A binder for this site on bacterial ribosome-binding factor A had to satisfy an exposed strand edge, cover the hydrophobic side chains beside it, and accommodate a polar loop carrying both positive and negative charge. The starting design was an 80-residue minibinder that addressed this surface with a pair of strands and its second helix.

Target sequence: MASRRSERVSGLLLETVAAILLREVKDPRVRGVILTAASISPDLGDARIFFRTLGSAERQPNRAEVEAGLKSAGPYIRRQIAGRLQLRRIPQLRFVYDTSIDQANHMESLLQQARTKAAAPTPSASQENKPPCPK

Starting binder sequence: HNHRRVVVAFPVRVGGRRAYVIIEVSEELAELAREMFEAFEKELEELDRQGISTREIFLRGADRIVELLQEEERRLRAAQ

Predicted structure:
């Protein structure tokens, strides 16, 4: 189990970063971002802010654009954290694309594909709950 | 009204942790966006209680909500 102090600080950090992105960062490249988690080192020297992009909606910035916008805003965000959070040390921020979701999705997709191939489409498969013919 | 866009942020609990969706929408759709993400969060929380993994559902649903908001914006503009 992660430390309750570390979880609380990480949650506060993530919320604070979201508020700064919402209210104070004007770069359009950070519009359409999902902040999924934060991880902060025990000595408060380093923090990772995990993010995902919105990928299918029209006019959303792509991953590279979001990464660039977040990196550009990083120094400003760190300065605002310093003024708002009562931390002994202000961590260096890294914005990290959250790949943990891709791993879970990929495995589930492979399992679904295997199930679909085993149940190769037949006319009766599209007629759910049709009893076996009593004839 | 079609010129004014606002940035909104929605906390969404996913798998026992809070994620934040930060998007830009037209001002007249901000309340609809809030309502959609709130309803979506309630559905995610129910799936979490059932032990169903919700991270992929969250990402796909957030994409779909934004698509629907953009469709609604286009519809409102066409009515002008």
């Amino acid at each position: 189990m992660a430390s309750r102090r570390s979880e609380r600080v990480s949650g506060l950090l993530l919320e604070t970063v979201a508020a700064i992105l919402l209210r104070e960062v004007k770069d359009p490249r950070v519009r359409g971002v999902i902040l999924t988690a934060a991880s902060i080192s025990p000595d408060l020297g380093d923090a990772r802010i995990f993010f995902r992009t919105l990928g299918s909606a029209e006019r959303q910035p792509n991953r590279a654009e979001v990464e660039a916008g977040l990196k550009s805003a990083g120094p400003y965000i760190r300065r605002q954290i310093a003024g708002r959070l009562q931390l002994r040390r202000i961590p260096q921020l890294r914005f990290v694309y959250d790949t943990s979701i891709d791993q879970a999705n990929h495995m589930e997709s492979l399992l679904q594909q295997a199930r679909t191939k085993a149940a190769a489409p037949t006319p009766s498969a599209s007629q759910e709950n049709k009893p076996p013919c009593p004839k | 009204h079609n010129h004014r866009r606002v940035v909104v942020a929605f906390p969404v609990r996913v798998g026992g942790r809070r994620a934040y969706v930060i998007i830009e929408v037209s001002e007249e759709l901000a309340e609809l966006a809030r309502e959609m993400f709130e309803a979506f969060e309630k559905e995610l929380e129910e799936l979490d209680r059932q032990g169903i993994s919700t991270r992929e559902i969250f990402l796909r649903g957030a994409d779909r909500i934004v698509e629907l908001l953009q469709e609604e914006e286009r519809r409102l503009r066409a009515a002008q």

No affinities were measured; all structures and outcomes are computed predictions. Each step applied substitutions to the incumbent, the best binder so far, and was compared with it.

Step 1 combined p.Tyr20His, p.Val21Ile, p.Arg55Lys and p.Asp63Asn. On the binder's second strand, Tyr20 lay against target Leu14, Glu15 and Ala18, and Val21 against target Ile34. On its second helix, Arg55 paired with target Asp98, and Asp63 touched target Leu54, Gly55 and Ser56. The variant was predicted to bind less favorably and was discarded. Most contacts survived, but hydrogen bonds to target Ser56 and binder Ile22's contact with target Leu21 disappeared. No single cause could be isolated.

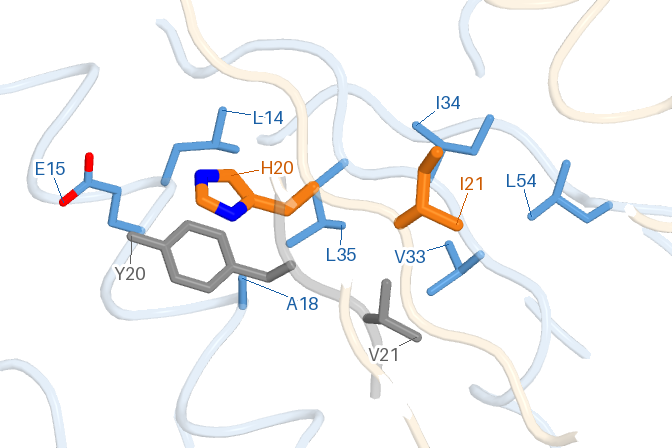
The p.Tyr20His and p.Val21Ile substitutions near target Leu14, Glu15, Ala18 and Ile34, with old side chains gray, new ones orange and target residues blue. The close-ups each come from a single predicted structure, whose polar contacts are dashed; the description keeps to bonds found in a majority of the models.

Step 2 made p.Phe40Leu in the binder's first helix, where the phenylalanine had no stable target contact. Predicted binding increased, and this variant became the incumbent. Leucine made no lasting contact either, so the interface did not explain the gain.

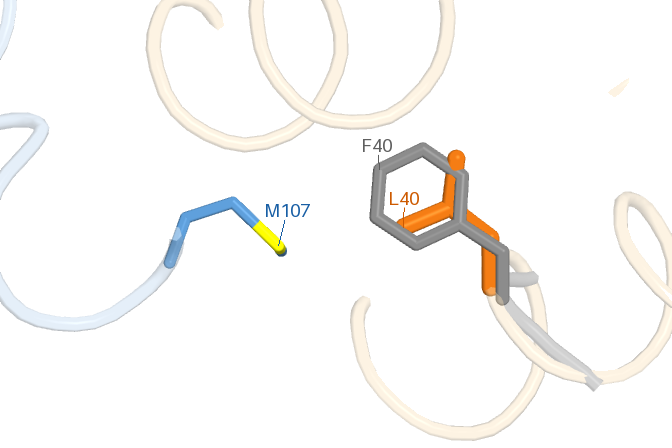
The p.Phe40Leu substitution and target Met107, with the old binder overlaid on the new pose.

Step 3 paired p.Ala19Leu with p.Arg64Tyr. The binder's second-strand Ala19 only grazed target Leu35 and Thr36, and its helical Arg64 had no persistent partner. The pair disfavored modelled binding and was dropped. Leu19 reached target Ile34 and Thr36, and Tyr64 reached target Arg115, but the binder shifted, suggesting that the added bulk compromised its fit.

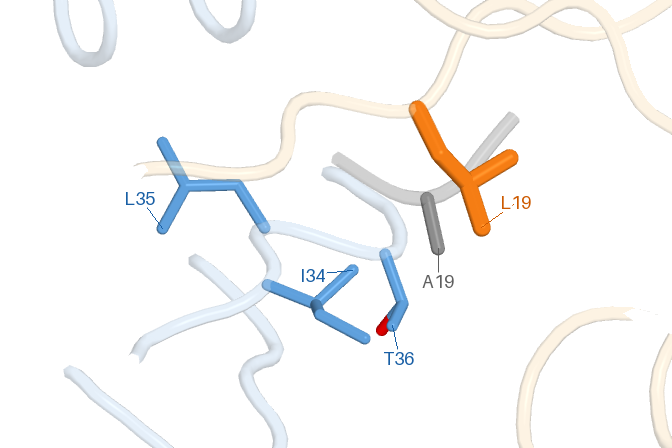
The p.Ala19Leu substitution beside target Ile34, Leu35 and Thr36.

Step 4 introduced p.Ala9Met, p.Ala19Val, p.Asp63Gln and p.Gln70Glu. The binder's first-strand Ala9 touched target Leu22, Ala19 skimmed the target's strand edge, and helical Asp63 and Gln70 hydrogen-bonded to the target's Gly55–Glu58 loop. The set was predicted to help binding and was carried forward. In a shifted pose, Met9 covered target Ala18 and Leu22, and Val19 met target Ile34 and Thr36. Gln63 contacted target Leu54 and Gly55, while Glu70 engaged target Ser56 and Arg59. Broader hydrophobic coverage plausibly contributed, although credit belonged to the whole set.

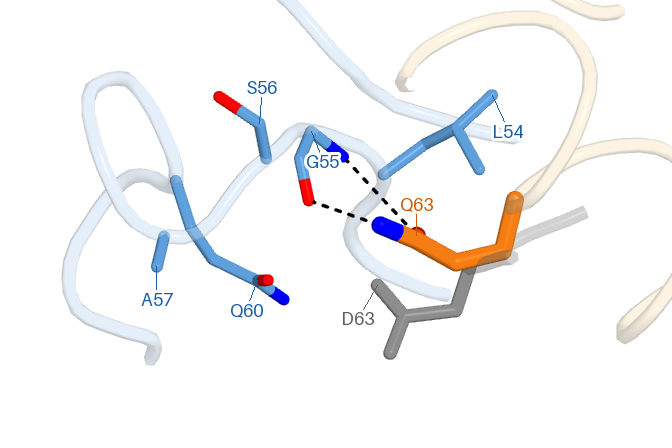
The p.Asp63Gln substitution beside target Leu54, Gly55, Ser56 and Ala57.

Step 5 combined p.Tyr20Ile and p.Glu73Tyr. Binder Tyr20 covered target Leu14, Glu15 and Ala18, and helical Glu73 formed a salt bridge with target Arg59. The variant was computed to bind far less favorably and was rejected. Ile20 kept the same neighbors, but Tyr73 found no stable partner and the pose moved. Losing the broad aromatic ring or the salt bridge could have been responsible.

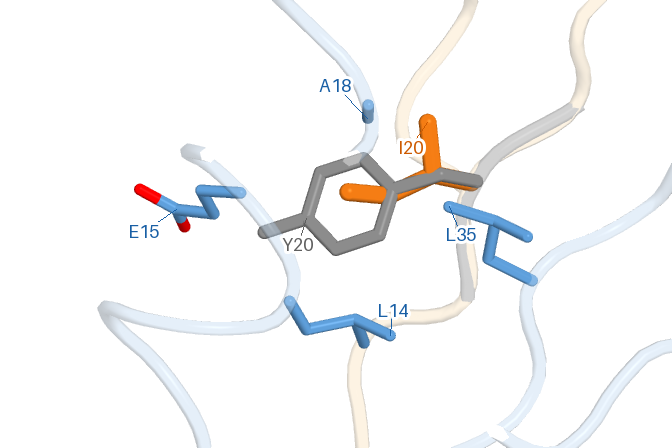
The p.Tyr20Ile substitution near target Leu14, Glu15, Ala18 and Leu35, with the old binder overlaid on the new pose.

Step 6 made p.Glu70Pro, replacing a helical binder residue that hydrogen-bonded to target Ser56 and rested against target Arg59. Computed binding was essentially unchanged, so the incumbent stayed. Proline lost both contacts, while binder Arg17 gained a salt bridge with target Glu7. Although proline usually strains helices, the glutamate appeared dispensable here.

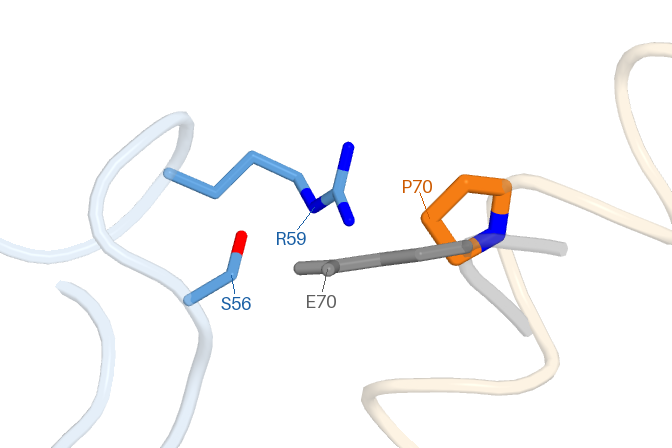
The p.Glu70Pro substitution near target Ser56 and Arg59.

Step 7 made p.Glu73Lys, reversing a binder charge that paired with target Arg59. Its influence on predicted binding was about neutral, and it was not retained. Lys73 only brushed target Glu58, the pose shifted, and binder Arg74 lost its bridge to that glutamate. These exposed ion pairs apparently mattered little, which cast more suspicion on p.Tyr20Ile in step 5.

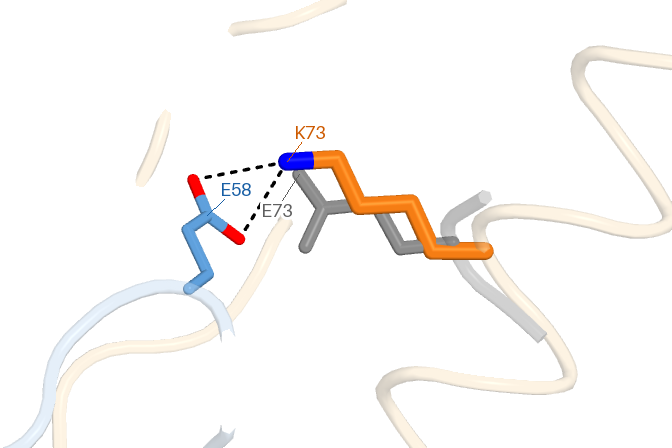
The p.Glu73Lys substitution near target Glu58, with the old binder overlaid on the new pose.

Step 8 introduced p.Arg18Leu, p.Glu24Asp, p.Glu56Asn and p.Glu67Ser. Binder Arg18, Glu24 and Glu67 lightly touched target Leu14, Arg31 and Ser56, respectively, while helical Glu56 sat near the like-charged target Glu108. The set was roughly neutral for modelled binding and was left behind. Asn56 hydrogen-bonded to target Asn105, and Asp24 settled against target Arg31. Any benefit may have been offset by lost contacts with target Arg52 and Gly55.

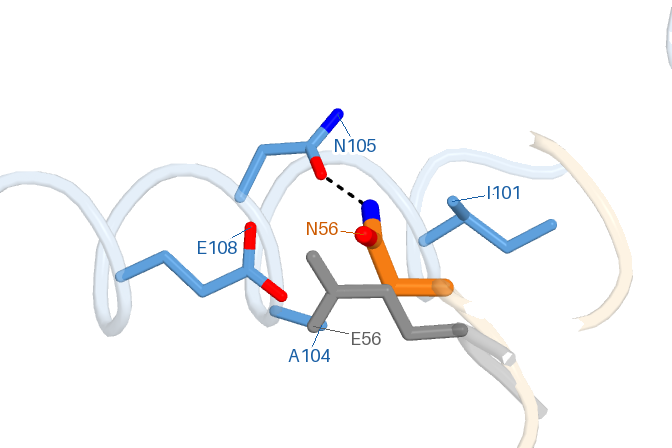
The p.Glu56Asn substitution beside target Ile101, Ala104, Asn105 and Glu108.

Step 9 combined p.Val19Glu, p.Ile22Val, p.Glu24Ala and p.Arg55Leu. Binder Val19 touched target Ile34 and Thr36, and second-strand Ile22 nestled among target Ala18, Leu21, Val33 and Leu35. Binder Glu24 grazed target Arg31, and Arg55 bonded to target Asp98 and Ser100. The variant was predicted to bind far less favorably and was discarded. No reliable pose emerged, leaving the cause uncertain, but placing charge against a hydrophobic surface and shortening a well-packed side chain were plausible liabilities.

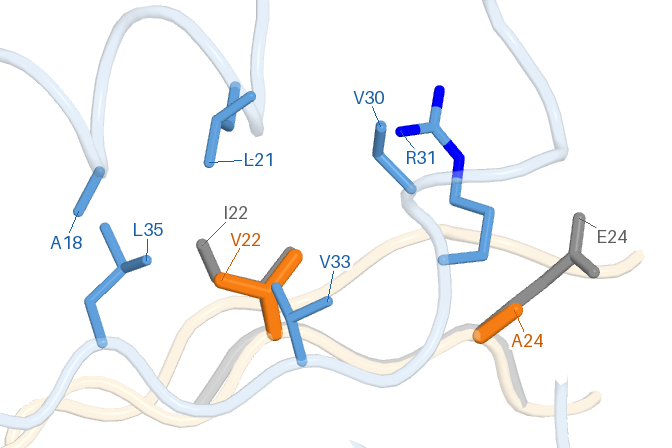
The p.Ile22Val and p.Glu24Ala substitutions near target Ala18, Leu21, Arg31, Val33 and Leu35, with the variant overlaid on the earlier pose.

Step 10 paired p.Ile22Phe with p.Leu59Ile. Binder Ile22 occupied the hydrophobic pocket beside target Val33, and helical Leu59 touched target Arg52 and Ile101. Predicted binding decreased, and the incumbent stood. Phe22 additionally reached target Leu22, but binder Val7 lost that residue and target Arg31, while Ile59 lost target Arg52. The larger ring may have displaced neighboring packing.

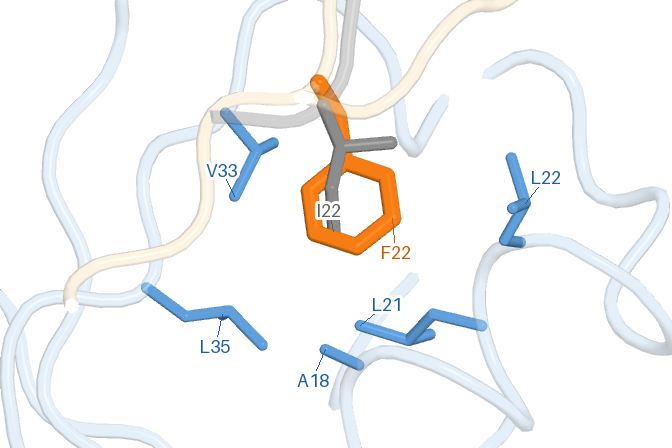
The p.Ile22Phe substitution among target Ala18, Leu21, Leu22, Val33 and Leu35.

Step 11 combined p.Val21Tyr and p.Leu59Thr, at binder positions that rested on target Ile34 and on target Arg52 and Ile101, respectively. The pair strongly disfavored computed binding and was rejected. The complex could not be modelled with confidence. Tyrosine may have crowded the paired strands, or threonine may have offered too little nonpolar surface.

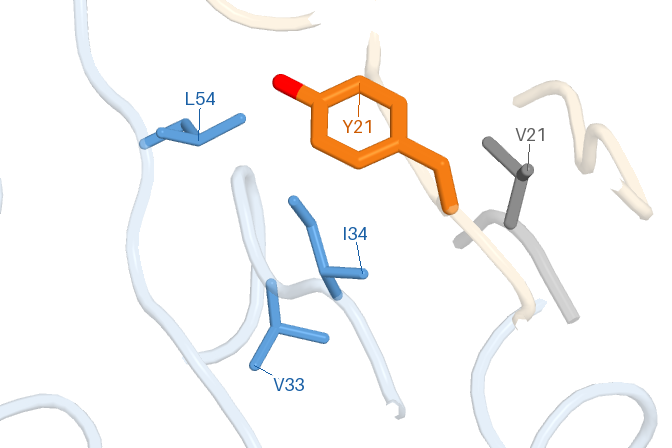
The p.Val21Tyr substitution near target Val33, Ile34 and Leu54.

Step 12 introduced p.Ala62Tyr and p.Glu70Tyr in the binder's second helix. Ala62 touched target Leu54, and Glu70 engaged target Ser56 and Arg59. The changes were predicted to hurt binding severely and were dropped. Tyr62 added target Ile34 and Tyr70 bonded to target Gln60, but the pose shifted and contacts with target Arg52 and Gly55 vanished. The rings probably pushed the helix out of place.

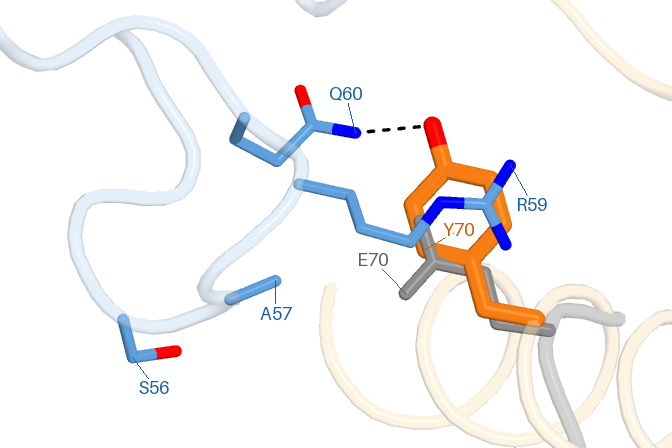
The p.Glu70Tyr substitution near target Ser56, Ala57, Arg59 and Gln60.

Step 13 combined p.Ile22Phe, p.Leu59Arg, p.Val66Leu and p.Arg74Gln. Binder Ile22 filled its pocket and Leu59 touched target Arg52 and Ile101. Further along the binder helix, Val66 lay on target Leu54 and Gly55, and Arg74 paired with target Glu58. Modelled binding was far less favorable, and the variant was discarded. Phe22 lost the backbone hydrogen bond to target Gly32, Leu66 kept its neighbors, and Gln74 lacked the salt bridge. The new binder Arg59 sat against target Arg52, so repulsion likely compounded the weakened strand pairing.

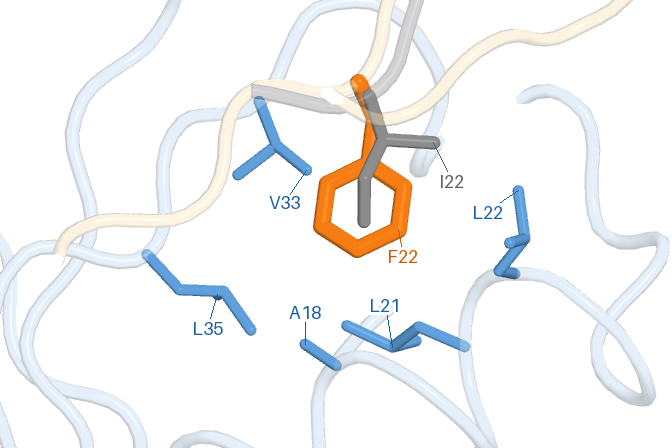
The p.Ile22Phe substitution among target Ala18, Leu21, Leu22, Val33 and Leu35, with the old binder overlaid on the new pose.

Step 14 paired p.Val8Ala with p.Glu56Leu. The binder's first-strand Val8 grazed target Leu22, and its Glu56 lay near target Glu108. Predicted binding increased, and the variant became the incumbent. Ala8 remained peripheral, whereas Leu56 packed against target Ala104, Asn105 and Glu108. The set containing asparagine here had been neutral, so nonpolar packing may have mattered beyond charge removal, although neither substitution was tested alone.

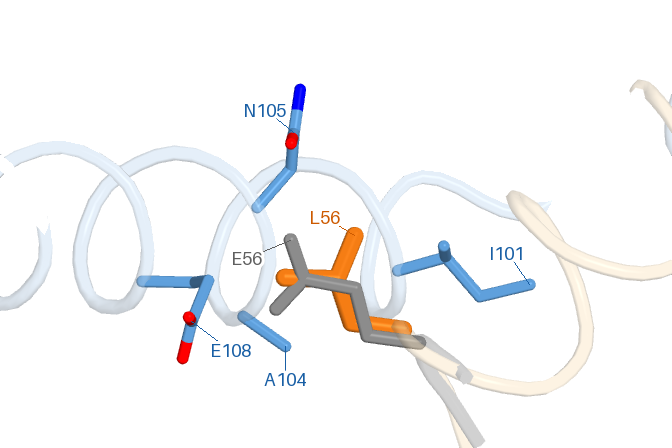
The p.Glu56Leu substitution beside target Ile101, Ala104, Asn105 and Glu108.

Step 15 made p.Glu70Asp and p.Arg77Lys. Binder Glu70 now bridged to target Arg59 while touching target Ser56 and lying near target Glu58; helical Arg77 faced the like charge of target Arg59. The pair had little influence on modelled binding and was not kept. Asp70 preserved the bridge and Lys77 had no stable contact, consistent with a tolerant, solvent-exposed rim.

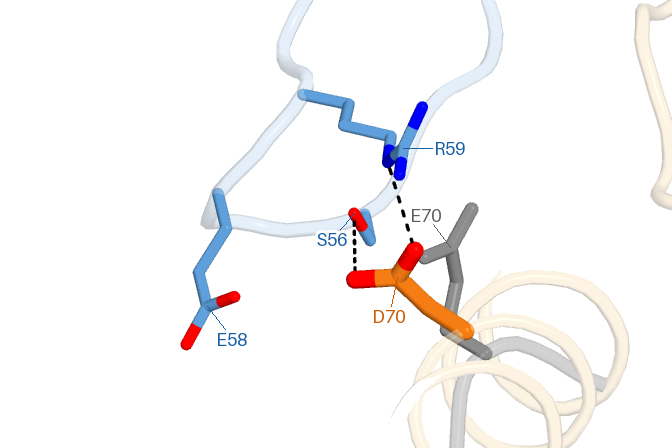
The p.Glu70Asp substitution near target Ser56, Glu58 and Arg59.

Step 16 combined p.Ile22Met, p.Phe58Ile, p.Glu70Tyr and p.Arg74Tyr. Binder Ile22 filled its pocket, helical Phe58 covered target Ile34, and Glu70 and Arg74 paired with target Arg59 and Glu58. The set was predicted to hurt binding greatly and was rejected. Met22 traded target Ala18 and Leu35 for Leu22 and Val30, Ile58 lost contact, and the tyrosines could not form salt bridges. Disrupted central packing seemed the likelier cause, given the rim's earlier tolerance.

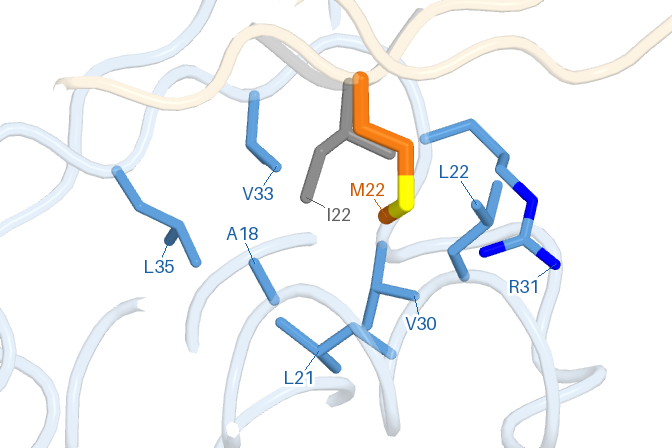
The p.Ile22Met substitution among target Ala18, Leu21, Leu22, Val30, Val33 and Leu35.

Step 17 paired p.Met9Leu with p.Glu70Lys. Binder Met9 covered target Ala18 and Leu22, and Glu70 bridged to target Arg59. The variant was predicted to bind less favorably and was dropped. Leu9 kept both neighbors, but Lys70 merely brushed target Ser56. Since proline had been tolerated at that position, positive charge near target Arg59 or a poorer leucine fit seemed likelier explanations than the lost bridge alone.

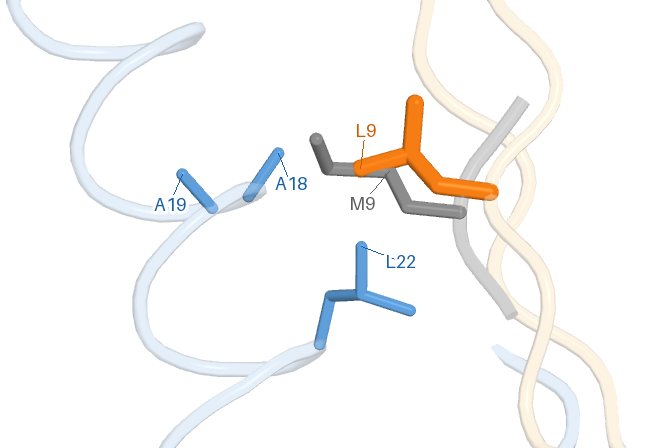
The p.Met9Leu substitution beside target Ala18, Ala19 and Leu22.

The best design was the step 14 incumbent, which carried p.Val8Ala, p.Ala9Met, p.Ala19Val, p.Phe40Leu, p.Glu56Leu, p.Asp63Gln and p.Gln70Glu. It was predicted to bind far better than the starting design, with a confidently modelled interface.

Final binder sequence: HNHRRVVAMFPVRVGGRRVYVIIEVSEELAELAREMFEALEKELEELDRQGISTRLIFLRGAQRIVELLEEEERRLRAAQ

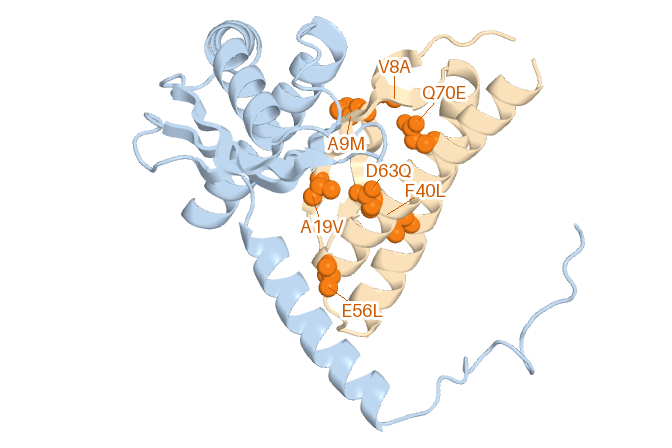
The final complex, with the target pale blue, the binder pale orange and side chains differing from the start shown as orange spheres.

Overall, the predictions favored a binder strand hydrogen-bonded through positions 20 and 22 to the backbone of target Gly32, Val33 and Leu35, surrounded by closely fitted nonpolar side chains. They favored tyrosine at binder position 20, isoleucine at 22, valines at 19 and 21 with phenylalanine at 58 against target Ile34, and methionine at 9 over target Ala18 and Leu22. On the binder helix, they favored leucines at 56 and 59 against the target's Ile101–Glu108 stretch, with compact Ala62 and Val66 and a hydrogen-bonding Gln63 around target Leu54 and Gly55. Most of these preferences were inferred from grouped substitutions. Salt bridges from binder positions 70 and 73 appeared optional. The designs that fared poorly suggested avoiding a reshaped side chain at binder position 22, aromatic bulk at 21, 62 or 70, negative charge at 19, and positive charge facing target Arg52 or, from position 70, target Arg59.